The surface this nanobody covers is a helical, strongly acidic face of a HEPN domain-containing protein from Deinococcus, with a phenylalanine and a tryptophan exposed among the carboxylates. Nothing here is measured: the structures are modelled, and every effect on binding is a judgment from how a structure predictor rated the interface.

Target: MTPFEKARISLQAALQLLKASPSAQAHNQVVHHLHDAHDLIRPETKSGSTGQPFEPLKPKLLSFSQYQRHATEARDHTQEALDELEFMLEEGISAEWVNSIADSIHEAYEKL

Starting nanobody: EVQLVESGGGLVQAGGSLRLSCVASGIILSGRLLAWYRQPPGNERDWVATIYRDKLHYADSVKGRFTVSRDNAKNTLYLQMNSLEPEDTATYYCWDLQSRIWGQGTLVTVSS

In silico complex, binder last:
């Protein structure tokens, strides 16, 4: 299974959890899935300024109240990443698409 | 029932412009990943442009000349084609990722 196919599975898991009732366990799992999906795809990203892959997502302190407040926004960004990844897998991989997917994952991660 | 209906094709001289429309029924286009493809005579169908929310992507061969847009009130996807070249001659199709439905196509012929 390719890294992109594994990333799709992680994004699907995150999305399912974000659609369910909030819990501290779900919060931790979503953050883990988003981090894993980002790590799987970022080797194929290419920064416009450096030409290097994007940096890993930084660890963050979890606040359940932030999760409750922003879960809908994180869900929207996660769905965006998943939809773009599915399109890219059908049409062919490029740094432009991978960058866009990574940015969407980063946005979802930042809301949590 | 989901339908996508393209229109606006025709015969145009090189350097000219056309705007293609894709009207949807059975689905609401807002928020969906939508794409334009083209099939030159005797060739495979090629990706042209994609719109997803505020993200726009273009094939290298059309960047700077073509613009994809959406009018949510009319449930219509557009492709504005400027500076047309004979190589742009093709049947143009719209496509919706979620439903996987294609339109019937509209023929664009660019004469030299």

Numbering is sequential along each chain rather than by an antibody scheme. Substitutions are always in the binder, and each mutant is made from and compared with the incumbent, the best design so far.

T50W/K55N is predicted to bind far worse, and the model cannot place it reliably. Binder Thr50 lies against target Trp97, while binder Lys55 forms salt bridges to target Glu80 and Glu84 and hydrogen bonds to Ser100 and Ser104. Asparagine lacks lysine's charge and reach, and tryptophan may crowd position 50, so either could be responsible.

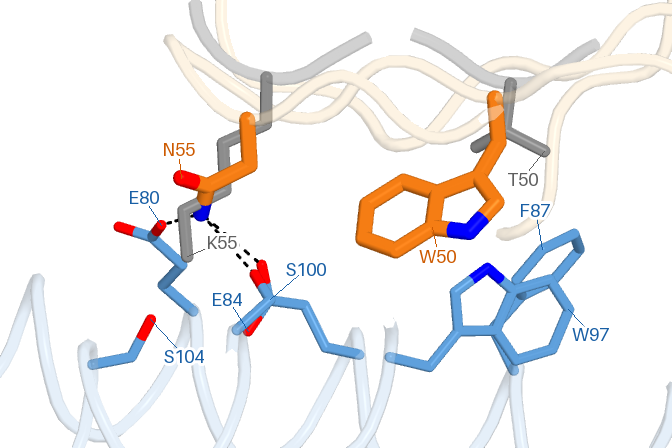
T50W/K55N near target Glu80, Glu84, Phe87 and Trp97, with old side chains gray, new ones orange and target residues blue. Dashes in these pictures mark polar contacts in a single prediction; the text counts only contacts that most of the models share.

With K55Y/R100H, predicted affinity falls sharply and the docking becomes uncertain. Besides replacing Lys55, this removes binder Arg100, the salt-bridge partner of target Glu90. Giving up both positive charges is probably costly on so acidic a face.

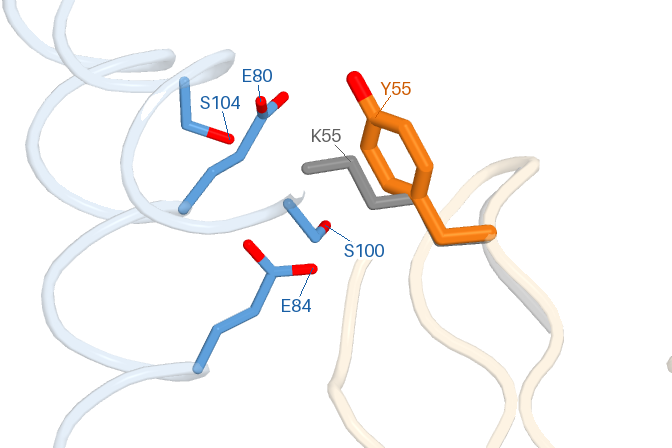
K55Y beside target Glu80, Glu84, Ser100 and Ser104.

A35F/T50L gives a large predicted loss, with no dependable binding geometry. Binder Ala35 touches target Phe87, and Thr50 touches target Trp97. Larger side chains may not fit beneath those rings, though the pair doesn't show which substitution matters.

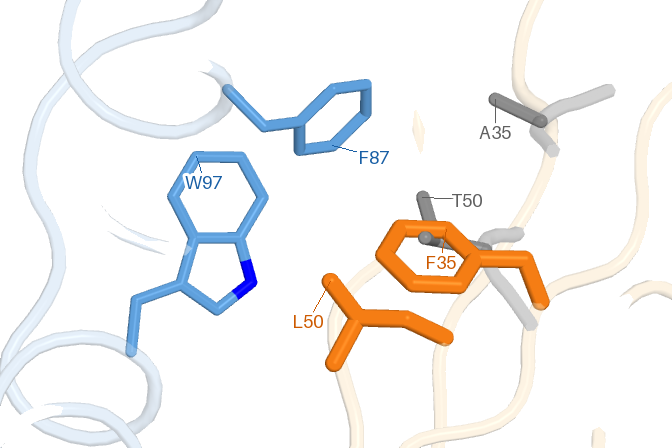
A35F/T50L with target Phe87 and Trp97.

For Y52F/L97A, predicted affinity is lower and the placement is unresolved. Binder Tyr52 rests along target Glu80, Asp83 and Glu84 and hydrogen-bonds to Asp83, which binder Leu97 also touches. Removing the hydroxyl and shortening the leucine could both loosen the hold on that aspartate.

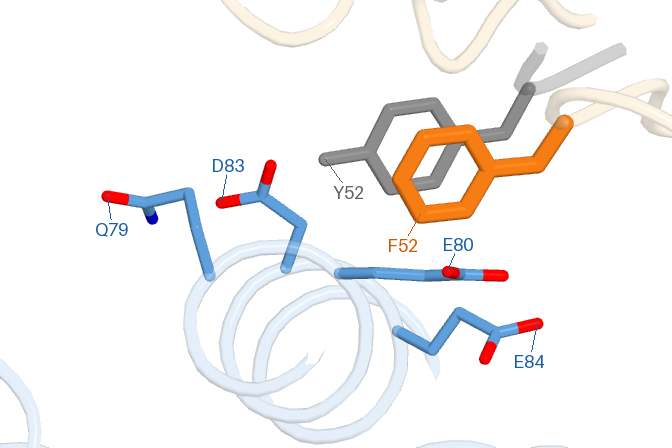
Y52F next to target Glu80, Asp83 and Glu84.

K55Y/H57Q is predicted to bind much worse, again without a trustworthy complex. Binder His57 hydrogen-bonds to target Glu96 and leans on target Trp97. Glutamine can still hydrogen-bond but has no ring, and the loss of Lys55 may be enough by itself.

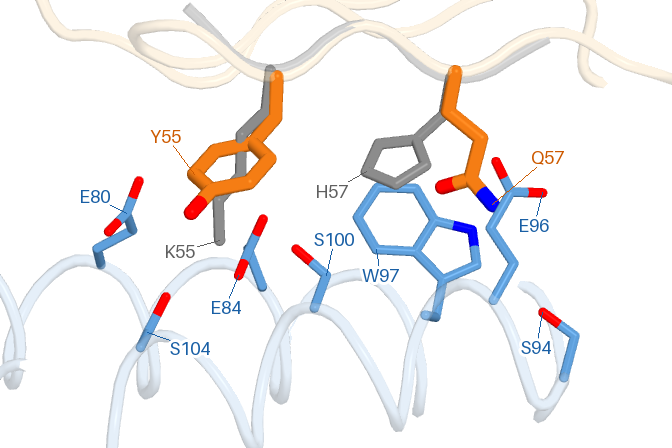
K55Y/H57Q laid onto the earlier design's pose, near target Glu80, Glu84, Glu96 and Trp97.

R100Y alone sends predicted affinity steeply down and leaves the binder's position in doubt. Tyrosine cannot replace the salt bridge from binder Arg100 to target Glu90, which suggests that this charge pair is an important anchor.

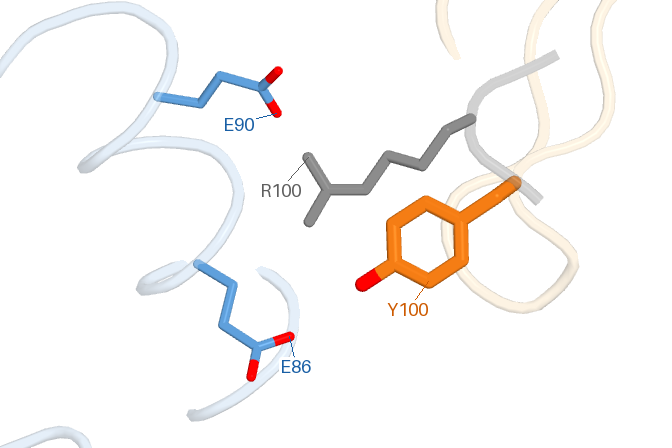
R100Y near target Glu86 and Glu90.

L33V/R100P brings a heavy predicted loss, and no convincing complex emerges. Valine shortens binder Leu33, which touches target Phe87, while proline removes the Arg100 charge and constrains the CDR3 backbone. Losing the arginine could account for this, so little is learned about valine.

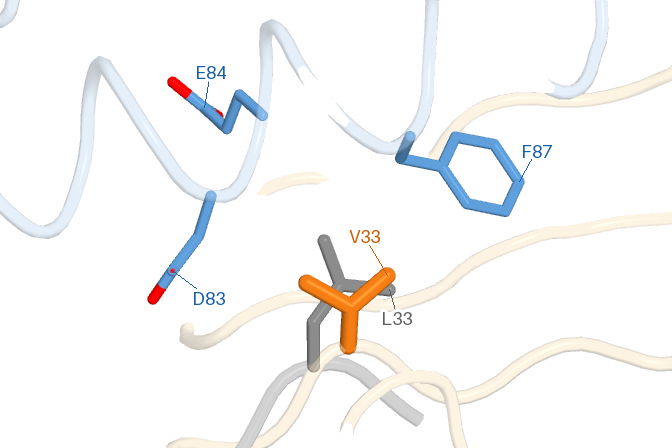
L33V facing target Asp83, Glu84 and Phe87.

L33F is predicted to bind better and becomes the incumbent. Where leucine reaches only target Phe87, phenylalanine also meets Asp83, Glu84 and Trp97, so the broader ring seems to fill the space between them. Binder His57 gains a hydrogen bond to target Ser100, although binder Ala35 leaves Phe87 and binder Arg53 loses its bond to the backbone of target Asp76.

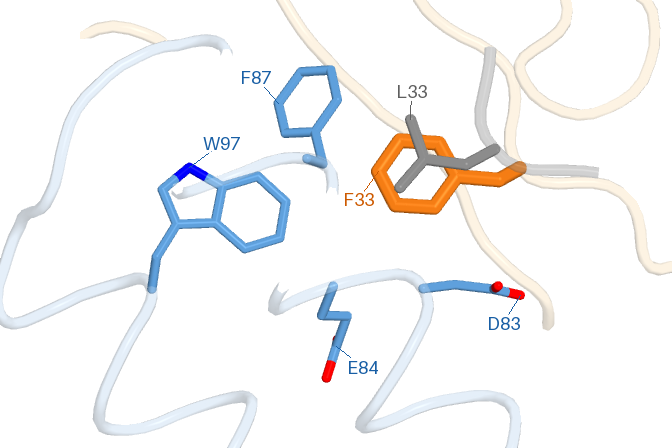
L33F among target Asp83, Glu84, Phe87 and Trp97.

After F33I, predicted affinity is far lower and the model no longer settles on a placement. Isoleucine is hydrophobic too, but it is smaller and branches close to the backbone. This site apparently rewards the reach and flat shape of a ring.

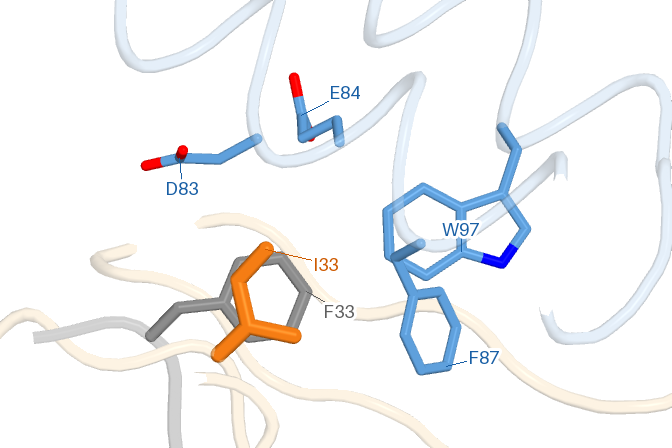
F33I with target Asp83, Glu84, Phe87 and Trp97.

F33L/K55R is predicted to bind worse. Leucine keeps target Glu84 and Phe87 but gives up Asp83 and Trp97. Arginine keeps the Glu84 salt bridge and the bonds to the target serines but misses Glu80, and binder His57 loses its hydrogen bonds to target Glu96 and Ser100. Reverting Phe33 may explain the result, so arginine's own cost is uncertain.

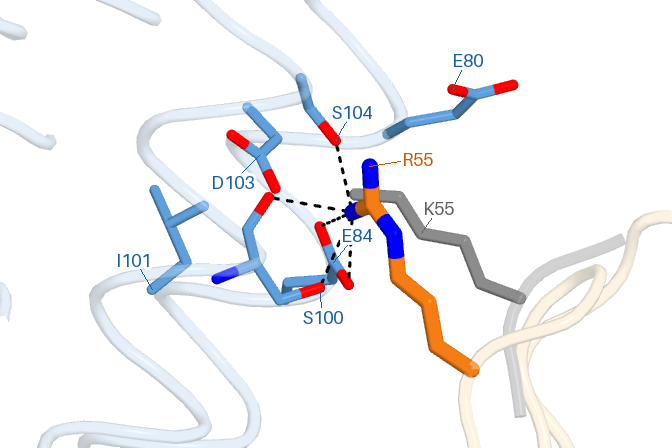
K55R near target Glu80, Glu84, Ser100 and Ser104.

With R53G/L97Y, predicted affinity rises, and this mutant takes over as incumbent, keeping Phe33. Binder Tyr97 preserves leucine's contact with target Asp83 and adds a hydrogen bond to Glu86. Glycine gives up the salt bridge that binder Arg53 makes to target Glu80 in the previous incumbent, and Phe33 slips off target Glu84. The new hydrogen bond is a plausible source of the gain, but the two substitutions are not separated.

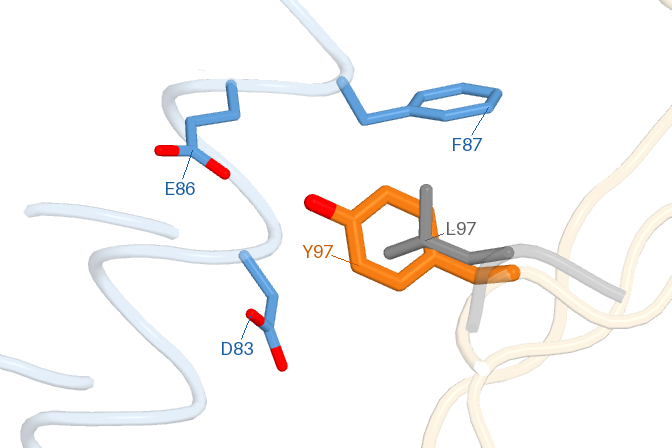
L97Y beside target Asp83, Glu86 and Phe87.

Y97E produces a large predicted loss. The glutamate touches target Phe87 but abandons Asp83 and Glu86, and binder Trp95 loses its own contact with Phe87. A negative charge is probably unwelcome between these carboxylates.

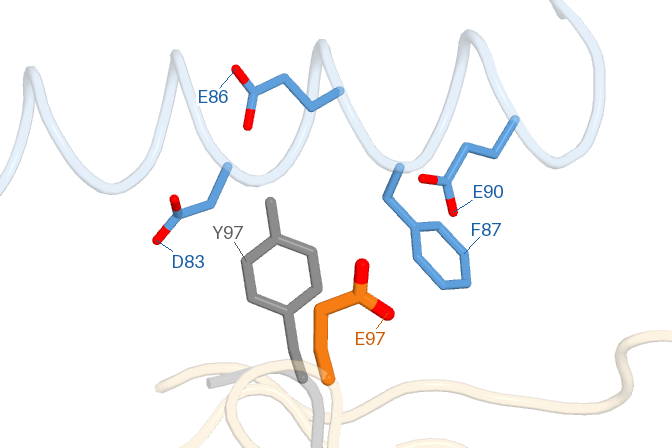
Y97E among target Asp83, Glu86, Phe87 and Glu90.

T50I/S99T gives a predicted gain and is carried forward as the incumbent. Binder Ile50 touches target Phe87 and Trp97, just as threonine does by this stage, while position 99 makes no lasting contact before or after. Isoleucine may suit the rings by being more hydrophobic while keeping threonine's branching, which leucine and tryptophan lack, but the contacts don't settle the cause. Nearby, binder His57 gains a hydrogen bond to target Glu84, Phe33 loses target Trp97, and binder Asp46 and Asp60 come close to the like charges of target Glu91 and Glu96.

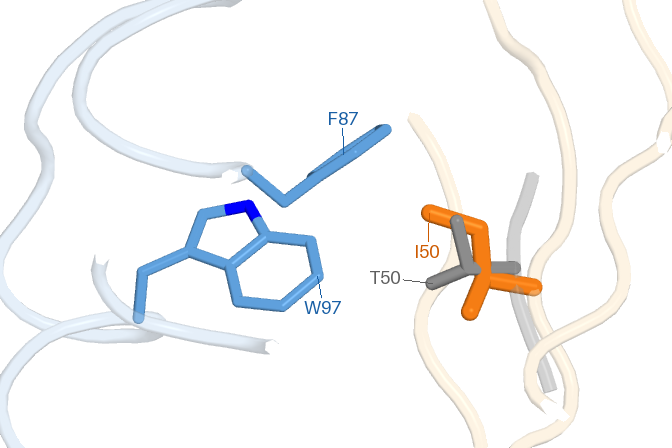
T50I against target Phe87 and Trp97.

Predicted affinity drops a long way with F33L/Y52F. Leucine retains only target Phe87, and Phe52 lies where tyrosine did but cannot hydrogen-bond to target Asp83. Binder Trp47 also loses target Phe87 and Trp97, so the disturbance seems to spread across the aromatic patch.

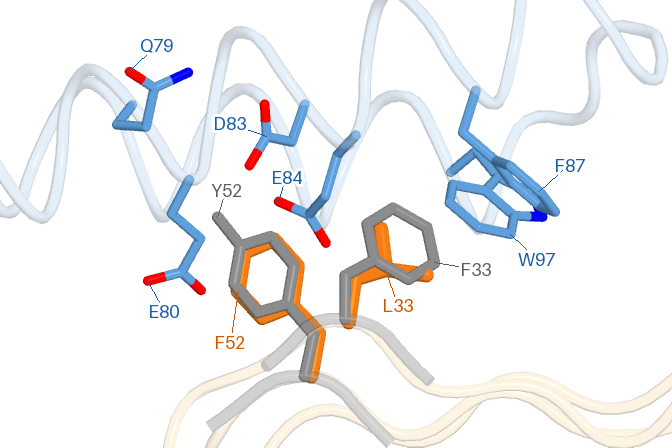
F33L/Y52F with target Glu80, Asp83, Glu84, Phe87 and Trp97.

D54S leaves predicted affinity about the same, and the incumbent stays. Neither side chain has a persistent target contact, which may be why removing a negative charge makes little difference here.

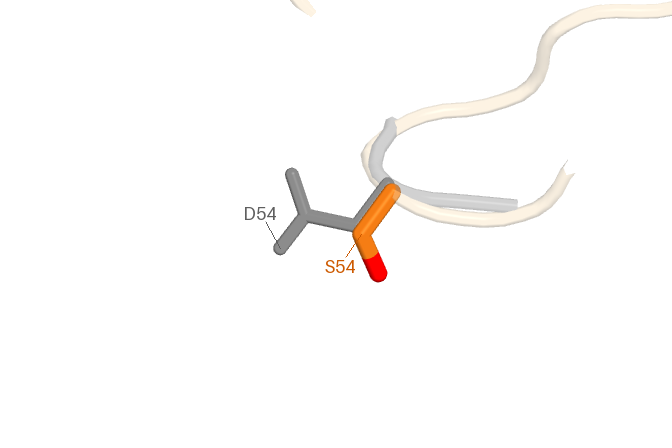
D54S, with no target residue close enough to be drawn.

Y52H/Y97Q is predicted to bind far worse. Binder His52 still covers target Glu80, Asp83 and Glu84 but lacks the hydrogen bond to Asp83. Binder Gln97 bonds to the Asp83 backbone and loses Glu86. Both replacements are polar, yet neither seems able to put a donor where the tyrosine hydroxyl sits.

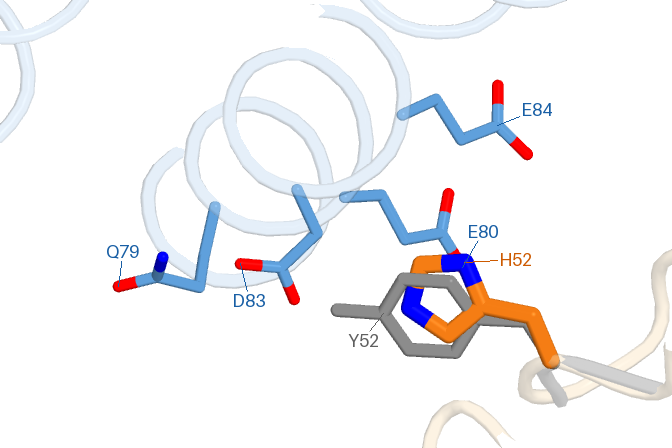
Y52H alongside target Glu80, Asp83 and Glu84.

Y97H lowers predicted affinity. Histidine keeps the contact with target Asp83 but loses the hydrogen bond to Glu86. As a single substitution, it supports the idea that tyrosine's length and hydroxyl matter at this position.

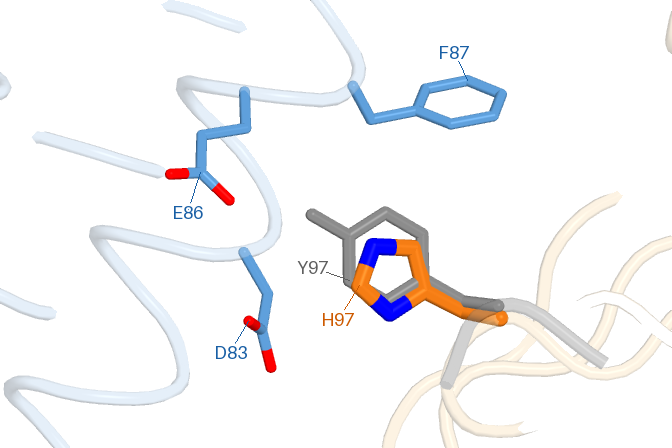
Y97H near target Asp83, Glu86 and Phe87.

The best design overall is L33F/T50I/R53G/L97Y/S99T, which has a confidently modelled interface and is predicted to bind far better than the start.

Final nanobody: EVQLVESGGGLVQAGGSLRLSCVASGIILSGRFLAWYRQPPGNERDWVAIIYGDKLHYADSVKGRFTVSRDNAKNTLYLQMNSLEPEDTATYYCWDYQTRIWGQGTLVTVSS

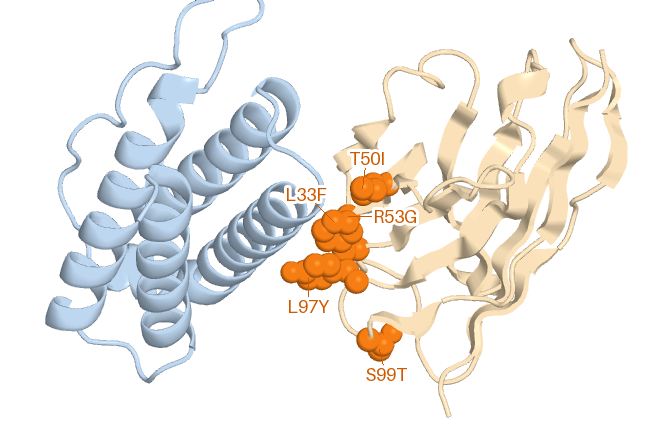
The whole final complex, with the target pale blue, the binder pale orange and side chains that differ from the start as orange spheres.

For this target, the predictions favor a hydrophobic cover over Phe87 and Trp97, surrounded by well-placed partners for the acids. In the binder, that cover comes from phenylalanine at 33 and probably isoleucine at 50, supported by Trp47 and Trp95. Tyrosine is favored at binder positions 52 and 97, hydrogen-bonding to target Asp83 and Glu86 respectively. Binder Lys55 should stay for target Glu80, Glu84 and the serines, and binder Arg100 for target Glu90. The support is most direct at 33, 97 and 100, since 50, 52 and 55 change only in pairs.

The predictions argue against smaller aliphatic residues at binder position 33, an acid or a shorter polar residue at 97, and losing the positive charge at 55 or 100. More tentatively, they disfavor large rings at 35 or 50 and replacing Tyr52. Binder positions 53, 54 and 99 make no steady contact in the final model and appear to leave more freedom.